Minibinder design against an RsmD family RNA methyltransferase

The target was an RsmD family RNA methyltransferase from a Candidatus Saccharibacteria bacterium.

Target sequence: MRVISGRLSGRQFSSPGSNHTHPMSEKIRGALFSILGDIEGLSVLDPFSGSGAISIEAASRGAINIVAIDKDKQAYKTIVKSLQSLGLLDLIDVIFGNAITWSNAHKDTQFDIVVLDPPYDKVLYTTLIKLTRHVASSGILVVSLPGDEDGFSLVGFDKITRKSYGDAQLAFYRKIS

Starting binder: QRSQEVILAMEILLALIEEARNLEQARAIAELVEEFKEEYPDAEDDGDNLMELVEDLEEEFEENQ

The predicted pose of the binder on its target:
Amino acid sequence: MRVISGRLSGRQFSSPGSNHTHPMSEKIRGALFSILGDIEGLSVLDPFSGSGAISIEAASRGAINIVAIDKDKQAYKTIVKSLQSLGLLDLIDVIFGNAITWSNAHKDTQFDIVVLDPPYDKVLYTTLIKLTRHVASSGILVVSLPGDEDGFSLVGFDKITRKSYGDAQLAFYRKIS
Amino acid sequence: QRSQEVILAMEILLALIEEARNLEQARAIAELVEEFKEEYPDAEDDGDNLMELVEDLEEEFEENQ
Repeated sequence: MRVISGRLSGRQFSSPGSNHTHPMSEKIRGALFSILGDIEGLSVLDPFSGSGAISIEAASRGAINIVAIDKDKQAYKTIVKSLQSLGLLDLIDVIFGNAITWSNAHKDTQFDIVVLDPPYDKVLYTTLIKLTRHVASSGILVVSLPGDEDGFSLVGFDKITRKSYGDAQLAFYRKIS
Repeated sequence: QRSQEVILAMEILLALIEEARNLEQARAIAELVEEFKEEYPDAEDDGDNLMELVEDLEEEFEENQ
């Protein structure tokens, strides 16, 4: 996998697996950050981190106070190795565990950007909705969903835009106030 | 259309779970989650997740009584 832009542009890092249909591609990840725009100094929560690609790209583009979570042990080990190689261990807090367990232990913790990229084989909307509590006032929520899922509204959020990429889509929301 | 109605129902139930203060309230919410599961069988995975959250809440209040 490759860092697209920012201070680490062109640097490579490992993926925890390669045969899955529904990983966020470099194209979609590039589009995600292009739509977000300037994220210098903003905080990021990446609770379904996978390869760490979203967190690593955010760090490269100047984000700070980044938290990456994954419940898969192999994914966690791969993220740690990538952060060591890229010199990001003191910028990205990587956590092995369940995102809801972390959320329950950190109820008052909020981020400027929350990116929800759940595994597509079982999208739990109740889990996604619960994690929206971590979006700071005027912050941005990004949700990655299978391309055939309907768009939806969330109480307390304005829909910004929704982009389709074949078998995937990105939905962007801003928290009201 | 069904998707938005289900999302709103999930939001309401999650808010009730967050605001519950005692075992009586948690048990009342469990009944509402059972009704959700009956009304929206297409959302079985989320219904099961909501029930798990309520069961955890009930256990927490039982330990503190």

Every structure and binding outcome here was computed, not measured.

The first candidate was D46E+L53E+L57A, all in binder helix 3. Asp46 lay against target Leu124 and hydrogen-bonded to target Tyr125 and Thr126, while neither leucine made lasting contact. The candidate was much less likely to bind than the starting design, by the model, and had no reliable placement. Losing two leucines may have loosened the binder's fold.

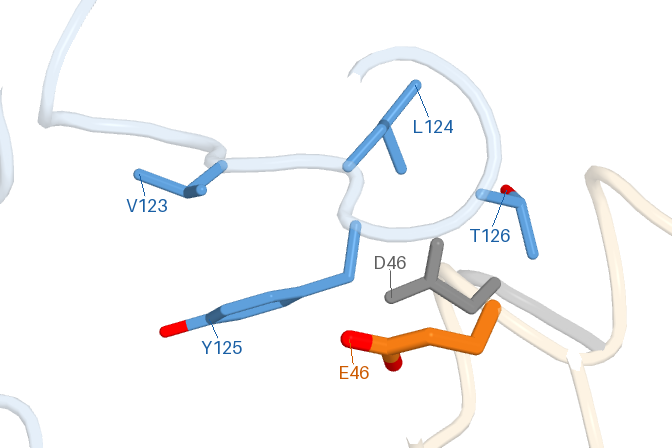
D46E overlaid on the earlier pose near target Leu124 to Thr126, with old side chains gray, new ones orange and target residues blue. Dashes in these pictures mark polar contacts in a single prediction; the text goes by what most predictions agree on, which may be fewer bonds.

Q4L+I7H+E11D changed helix 1. Gln4 hydrogen-bonded to the target's Ser153 backbone, Ile7 rested on its Tyr125 and Phe152, and Glu11 reached its Ile129, Leu154 and Val155 backbone. The set was predicted to impair binding severely, and its position was uncertain. Leucine's side chain cannot hydrogen-bond, and aspartate may have been too short.

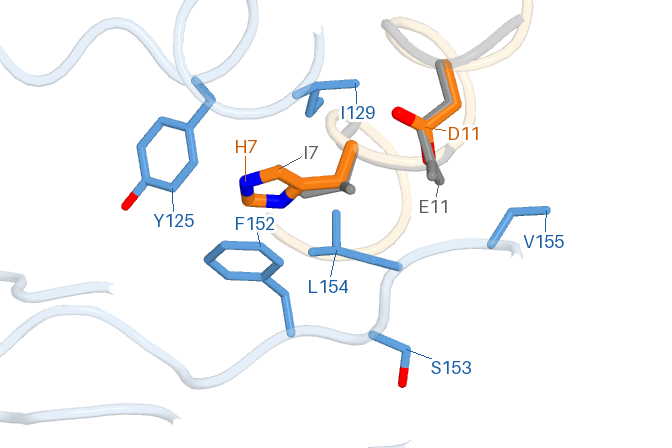
E11D and I7H overlaid on the earlier pose near target Tyr125, Ile129 and Phe152 to Val155.

R2Y+E11Q+D46E replaced Arg2, which had no regular partner, along with the hydrogen-bonding Glu11 and Asp46. This was expected to help and became the incumbent. Binder Tyr2 met target Tyr125, while Gln11 and Glu46 kept their predecessors' contacts. The added aromatic surface may have contributed, though no replacement was tested alone.

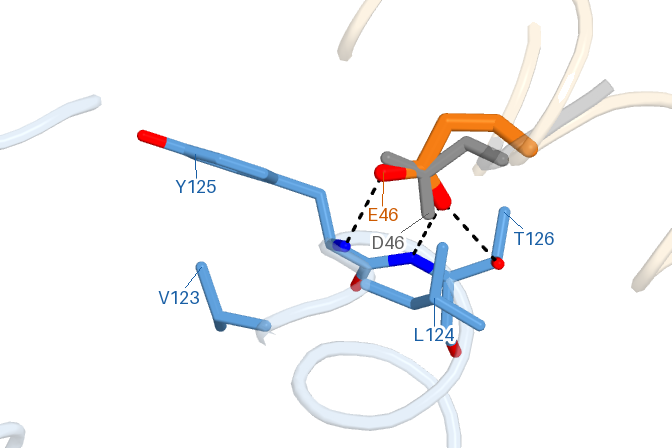
D46E beside target Val123 to Thr126.

In Y2Q+L8I, the outgoing Tyr2 lay on target Tyr125, and Leu8 only grazed target Val155. The pair was expected to hurt badly. Both contacts survived, but binder Leu14, Glu18 and Asn49 each lost an interaction. Glutamine may cover Tyr125 less well than a ring, and isoleucine is less suited to helices than leucine.

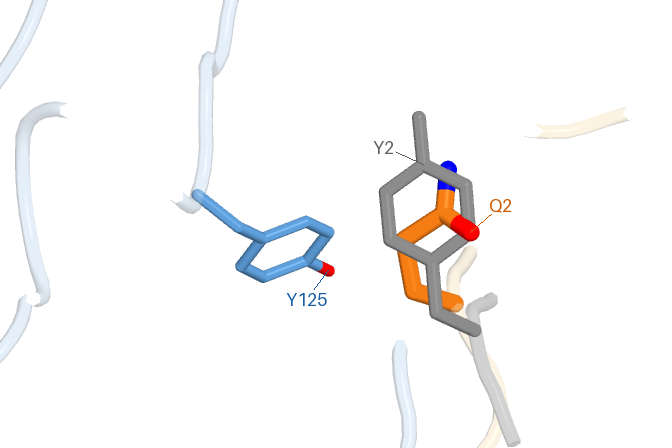
Y2Q beside target Tyr125.

Q4H+L14F altered Gln4, the partner of target Ser153, and Leu14, which nestled against target Thr126, Ile129 and Lys130. By the model, binding became far less likely. No dependable arrangement emerged, so crowding by the bulkier rings was only a possible explanation.

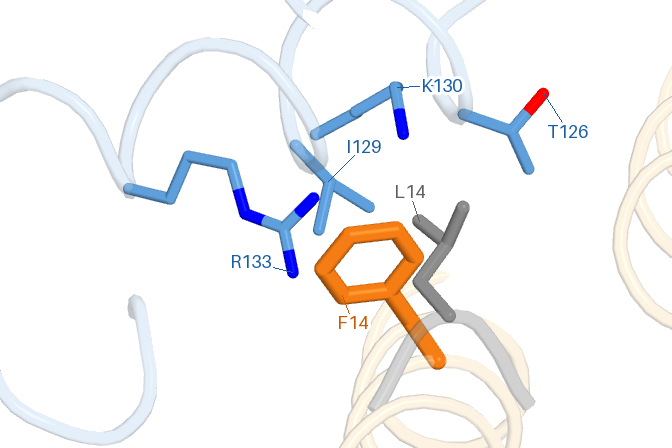
L14F near target Thr126, Ile129, Lys130 and Arg133.

Next came I7H+E18D. Ile7 touched the target's Tyr125 and Phe152, and Glu18 formed a salt bridge with its Arg133. These replacements were predicted to impair binding. His7 added a hydrogen bond to the target's Gly151 backbone, and Asp18 paired with both Lys130 and Arg133, but binder Gln4 lost target Ser153. The new polar contacts apparently did not make up for that loss, or for placing a polar ring on a hydrophobic patch.

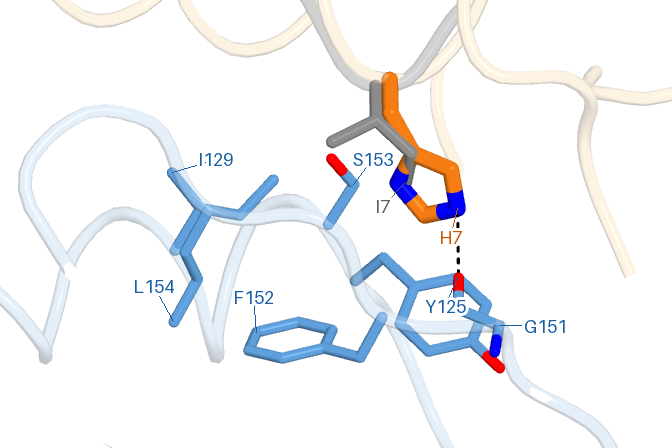
I7H near target Tyr125, Ile129 and Gly151 to Leu154.

Y2M+E46Q exchanged the ring lying on target Tyr125 and the carboxylate bonded to the backbone of target Tyr125 and Thr126. A large impairment of binding was predicted, with no trustworthy pose. Backbone NH groups at the start of a helix favor a negative partner, so neutralizing Glu46 may have been costly.

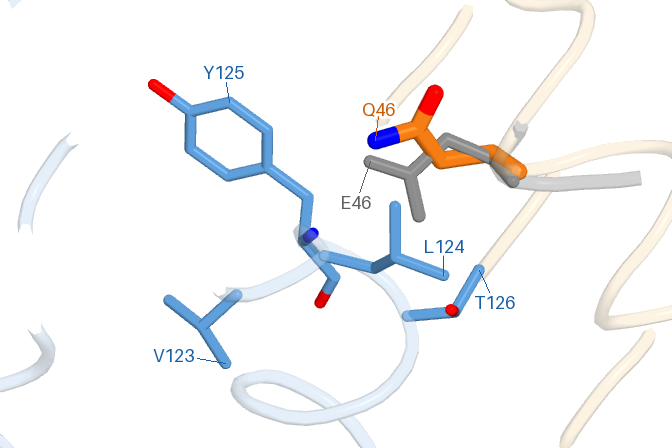
E46Q near target Val123 to Thr126.

L8F+Q11N+E46K involved Leu8, at the edge of target Val155, Gln11, bonded to that residue's backbone, and Glu46, bonded to target Tyr125 and Thr126. The candidate was far less likely to bind, by the model, which could not place it with confidence. Asparagine may have fallen short, and lysine cannot accept hydrogen bonds as a carboxylate does.

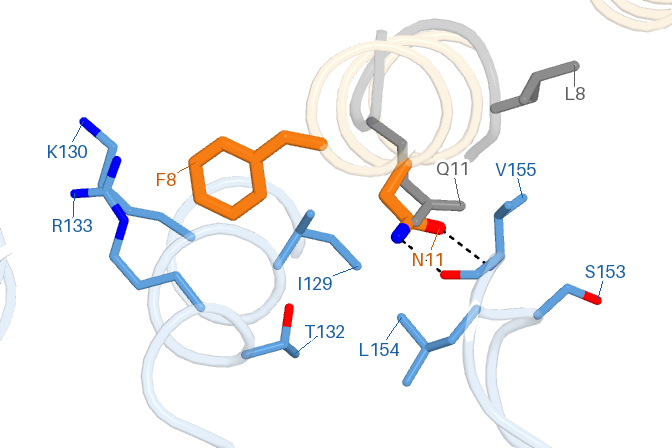
Q11N and L8F near target Ile129, Arg133 and Ser153 to Val155.

Q11H+E18A replaced Gln11, which spanned target Ile129, Leu154 and Val155, and Glu18, the partner of target Arg133. This was expected to hurt greatly, and the binding geometry was unresolved. Alanine cannot form a salt bridge, and histidine may not reproduce glutamine's flexible reach.

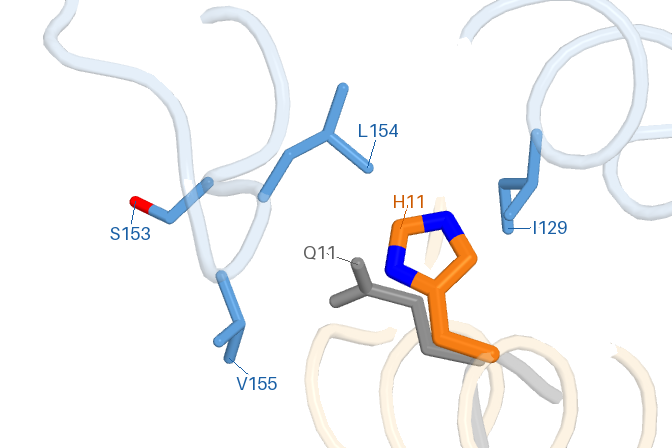
Q11H overlaid on the earlier pose near target Ile129 and Ser153 to Val155.

L53E+D56T returned to helix 3, where Leu53 now touched target Lys130 and Asp56 had no stable partner. The pair was predicted to improve binding and became the incumbent. Glu53 stayed against Lys130 and added a salt bridge, while Thr56 remained off the interface. The charge pairing was the likelier cause, and it suggested that L53E was not inherently harmful in the first candidate.

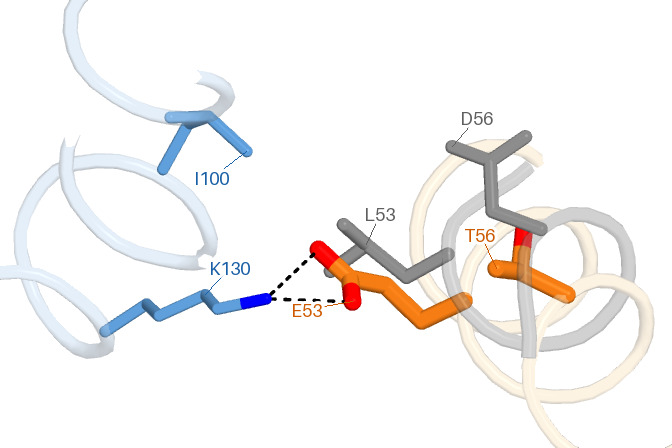
L53E and D56T near target Ile100 and Lys130.

In Q1H+I12R, the original Gln1 only brushed target Tyr125, and Ile12 made no lasting contact. The result was more likely to bind, by the model, and took over as incumbent. His1 lay against target Tyr125 and Glu149, hydrogen-bonding to the latter through its own backbone. This probably secured the binder's N-terminus, although Arg12, still without a target partner, may also have mattered.

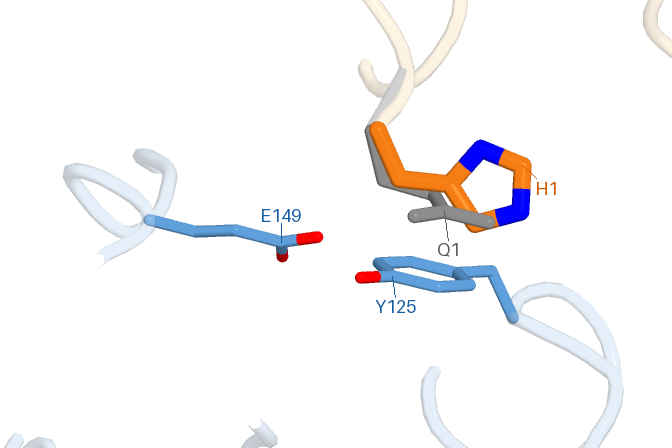
Q1H beside target Tyr125 and Glu149.

Q4G+L14E+E46D changed the binder residues facing target Ser153, Ile129 and Thr126, respectively. It was expected to hurt considerably. Gly4 lost contact, and Glu14 gained a salt bridge with target Lys130 but no longer touched Thr126. Asp46 preserved its contacts, so the likelier costs were a helix-weakening glycine and a charge in place of hydrophobic Leu14.

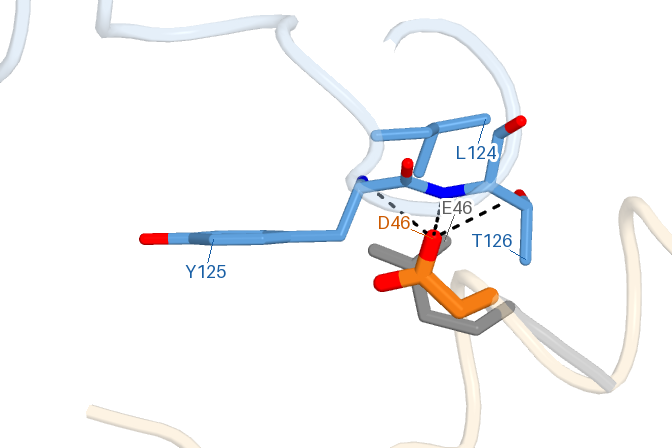
E46D beside target Leu124 to Thr126.

E38A+D42E+E44K replaced three acidic residues, in helix 2, the following loop and helix 3, none in steady contact with the target. Predicted binding was essentially unchanged, so the incumbent stayed. The new side chains also remained off the interface, and an added contact between binder Met10 and target Tyr125 brought no evident benefit.

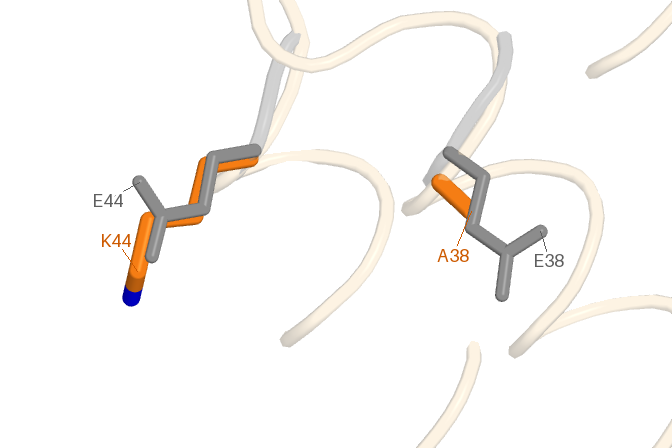
E38A and E44K, with no target residue close enough to draw.

L8N+Q11P removed Leu8's light contact with target Val155 and Gln11's bond to that residue's backbone. The model made this candidate much less likely to bind. Asn8 had no partner, Pro11 retained only target Ile129, and binder His1 and Gln4 lost their hydrogen bonds. Proline probably distorted helix 1.

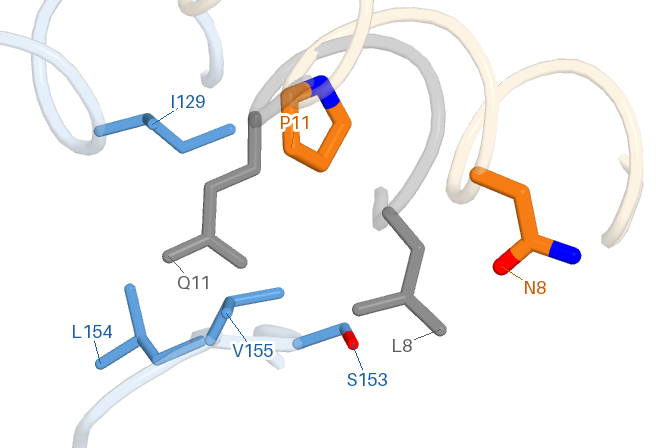
Q11P and L8N near target Ile129 and Ser153 to Val155.

D42E+E58I altered a loop residue and a helix 3 residue, both without regular target partners. It was expected neither to help nor to hurt appreciably and was not kept. Neither new side chain engaged the target, which probably explained the indifference.

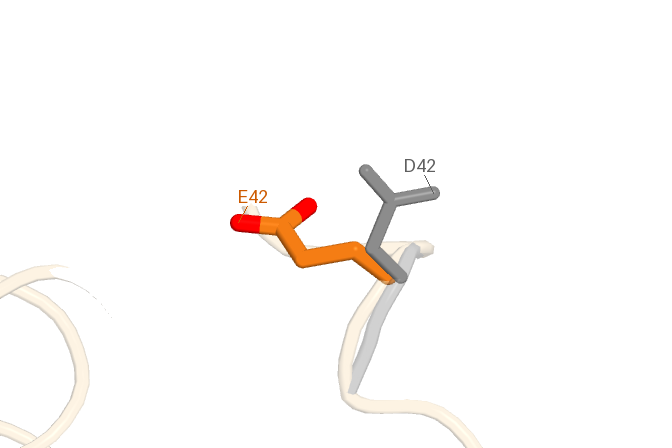
D42E, with no target residue close enough to draw.

The best design carried Q1H+R2Y+E11Q+I12R+D46E+L53E+D56T. By the model, it was far more likely to bind than the start, and its interface was confidently predicted.

Final binder: HYSQEVILAMQRLLALIEEARNLEQARAIAELVEEFKEEYPDAEDEGDNLMEEVETLEEEFEENQ

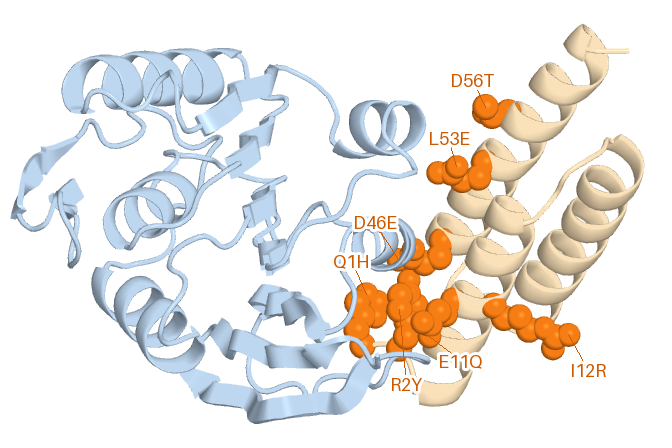
The final complex, with the target pale blue, the binder pale orange and side chains differing from the start as orange spheres.

Because replacements came in groups, individual preferences remained inferences. The predictions favored a binder that covered target Tyr125 with rings at positions 1 and 2, and met the patch of target Thr126, Ile129 and Phe152 with hydrophobic Ile7, Met10, Leu14 and Leu50. They favored glutamines at 4 and 11 for the target's Ser153 and Val155 backbone, a carboxylate at 46 for its Tyr125 and Thr126 backbone, and Asn49 beside its Thr126. Glutamates at 18 and 53 complemented target Arg133 and Lys130.

The predictions argued against proline or glycine in helix 1, histidine at 7, a ring or charge at 14, a shorter side chain at 11, and loss of the negative charge at 18 or 46. Changes at the outlying positions 38, 42, 44 and 58 made little predicted difference.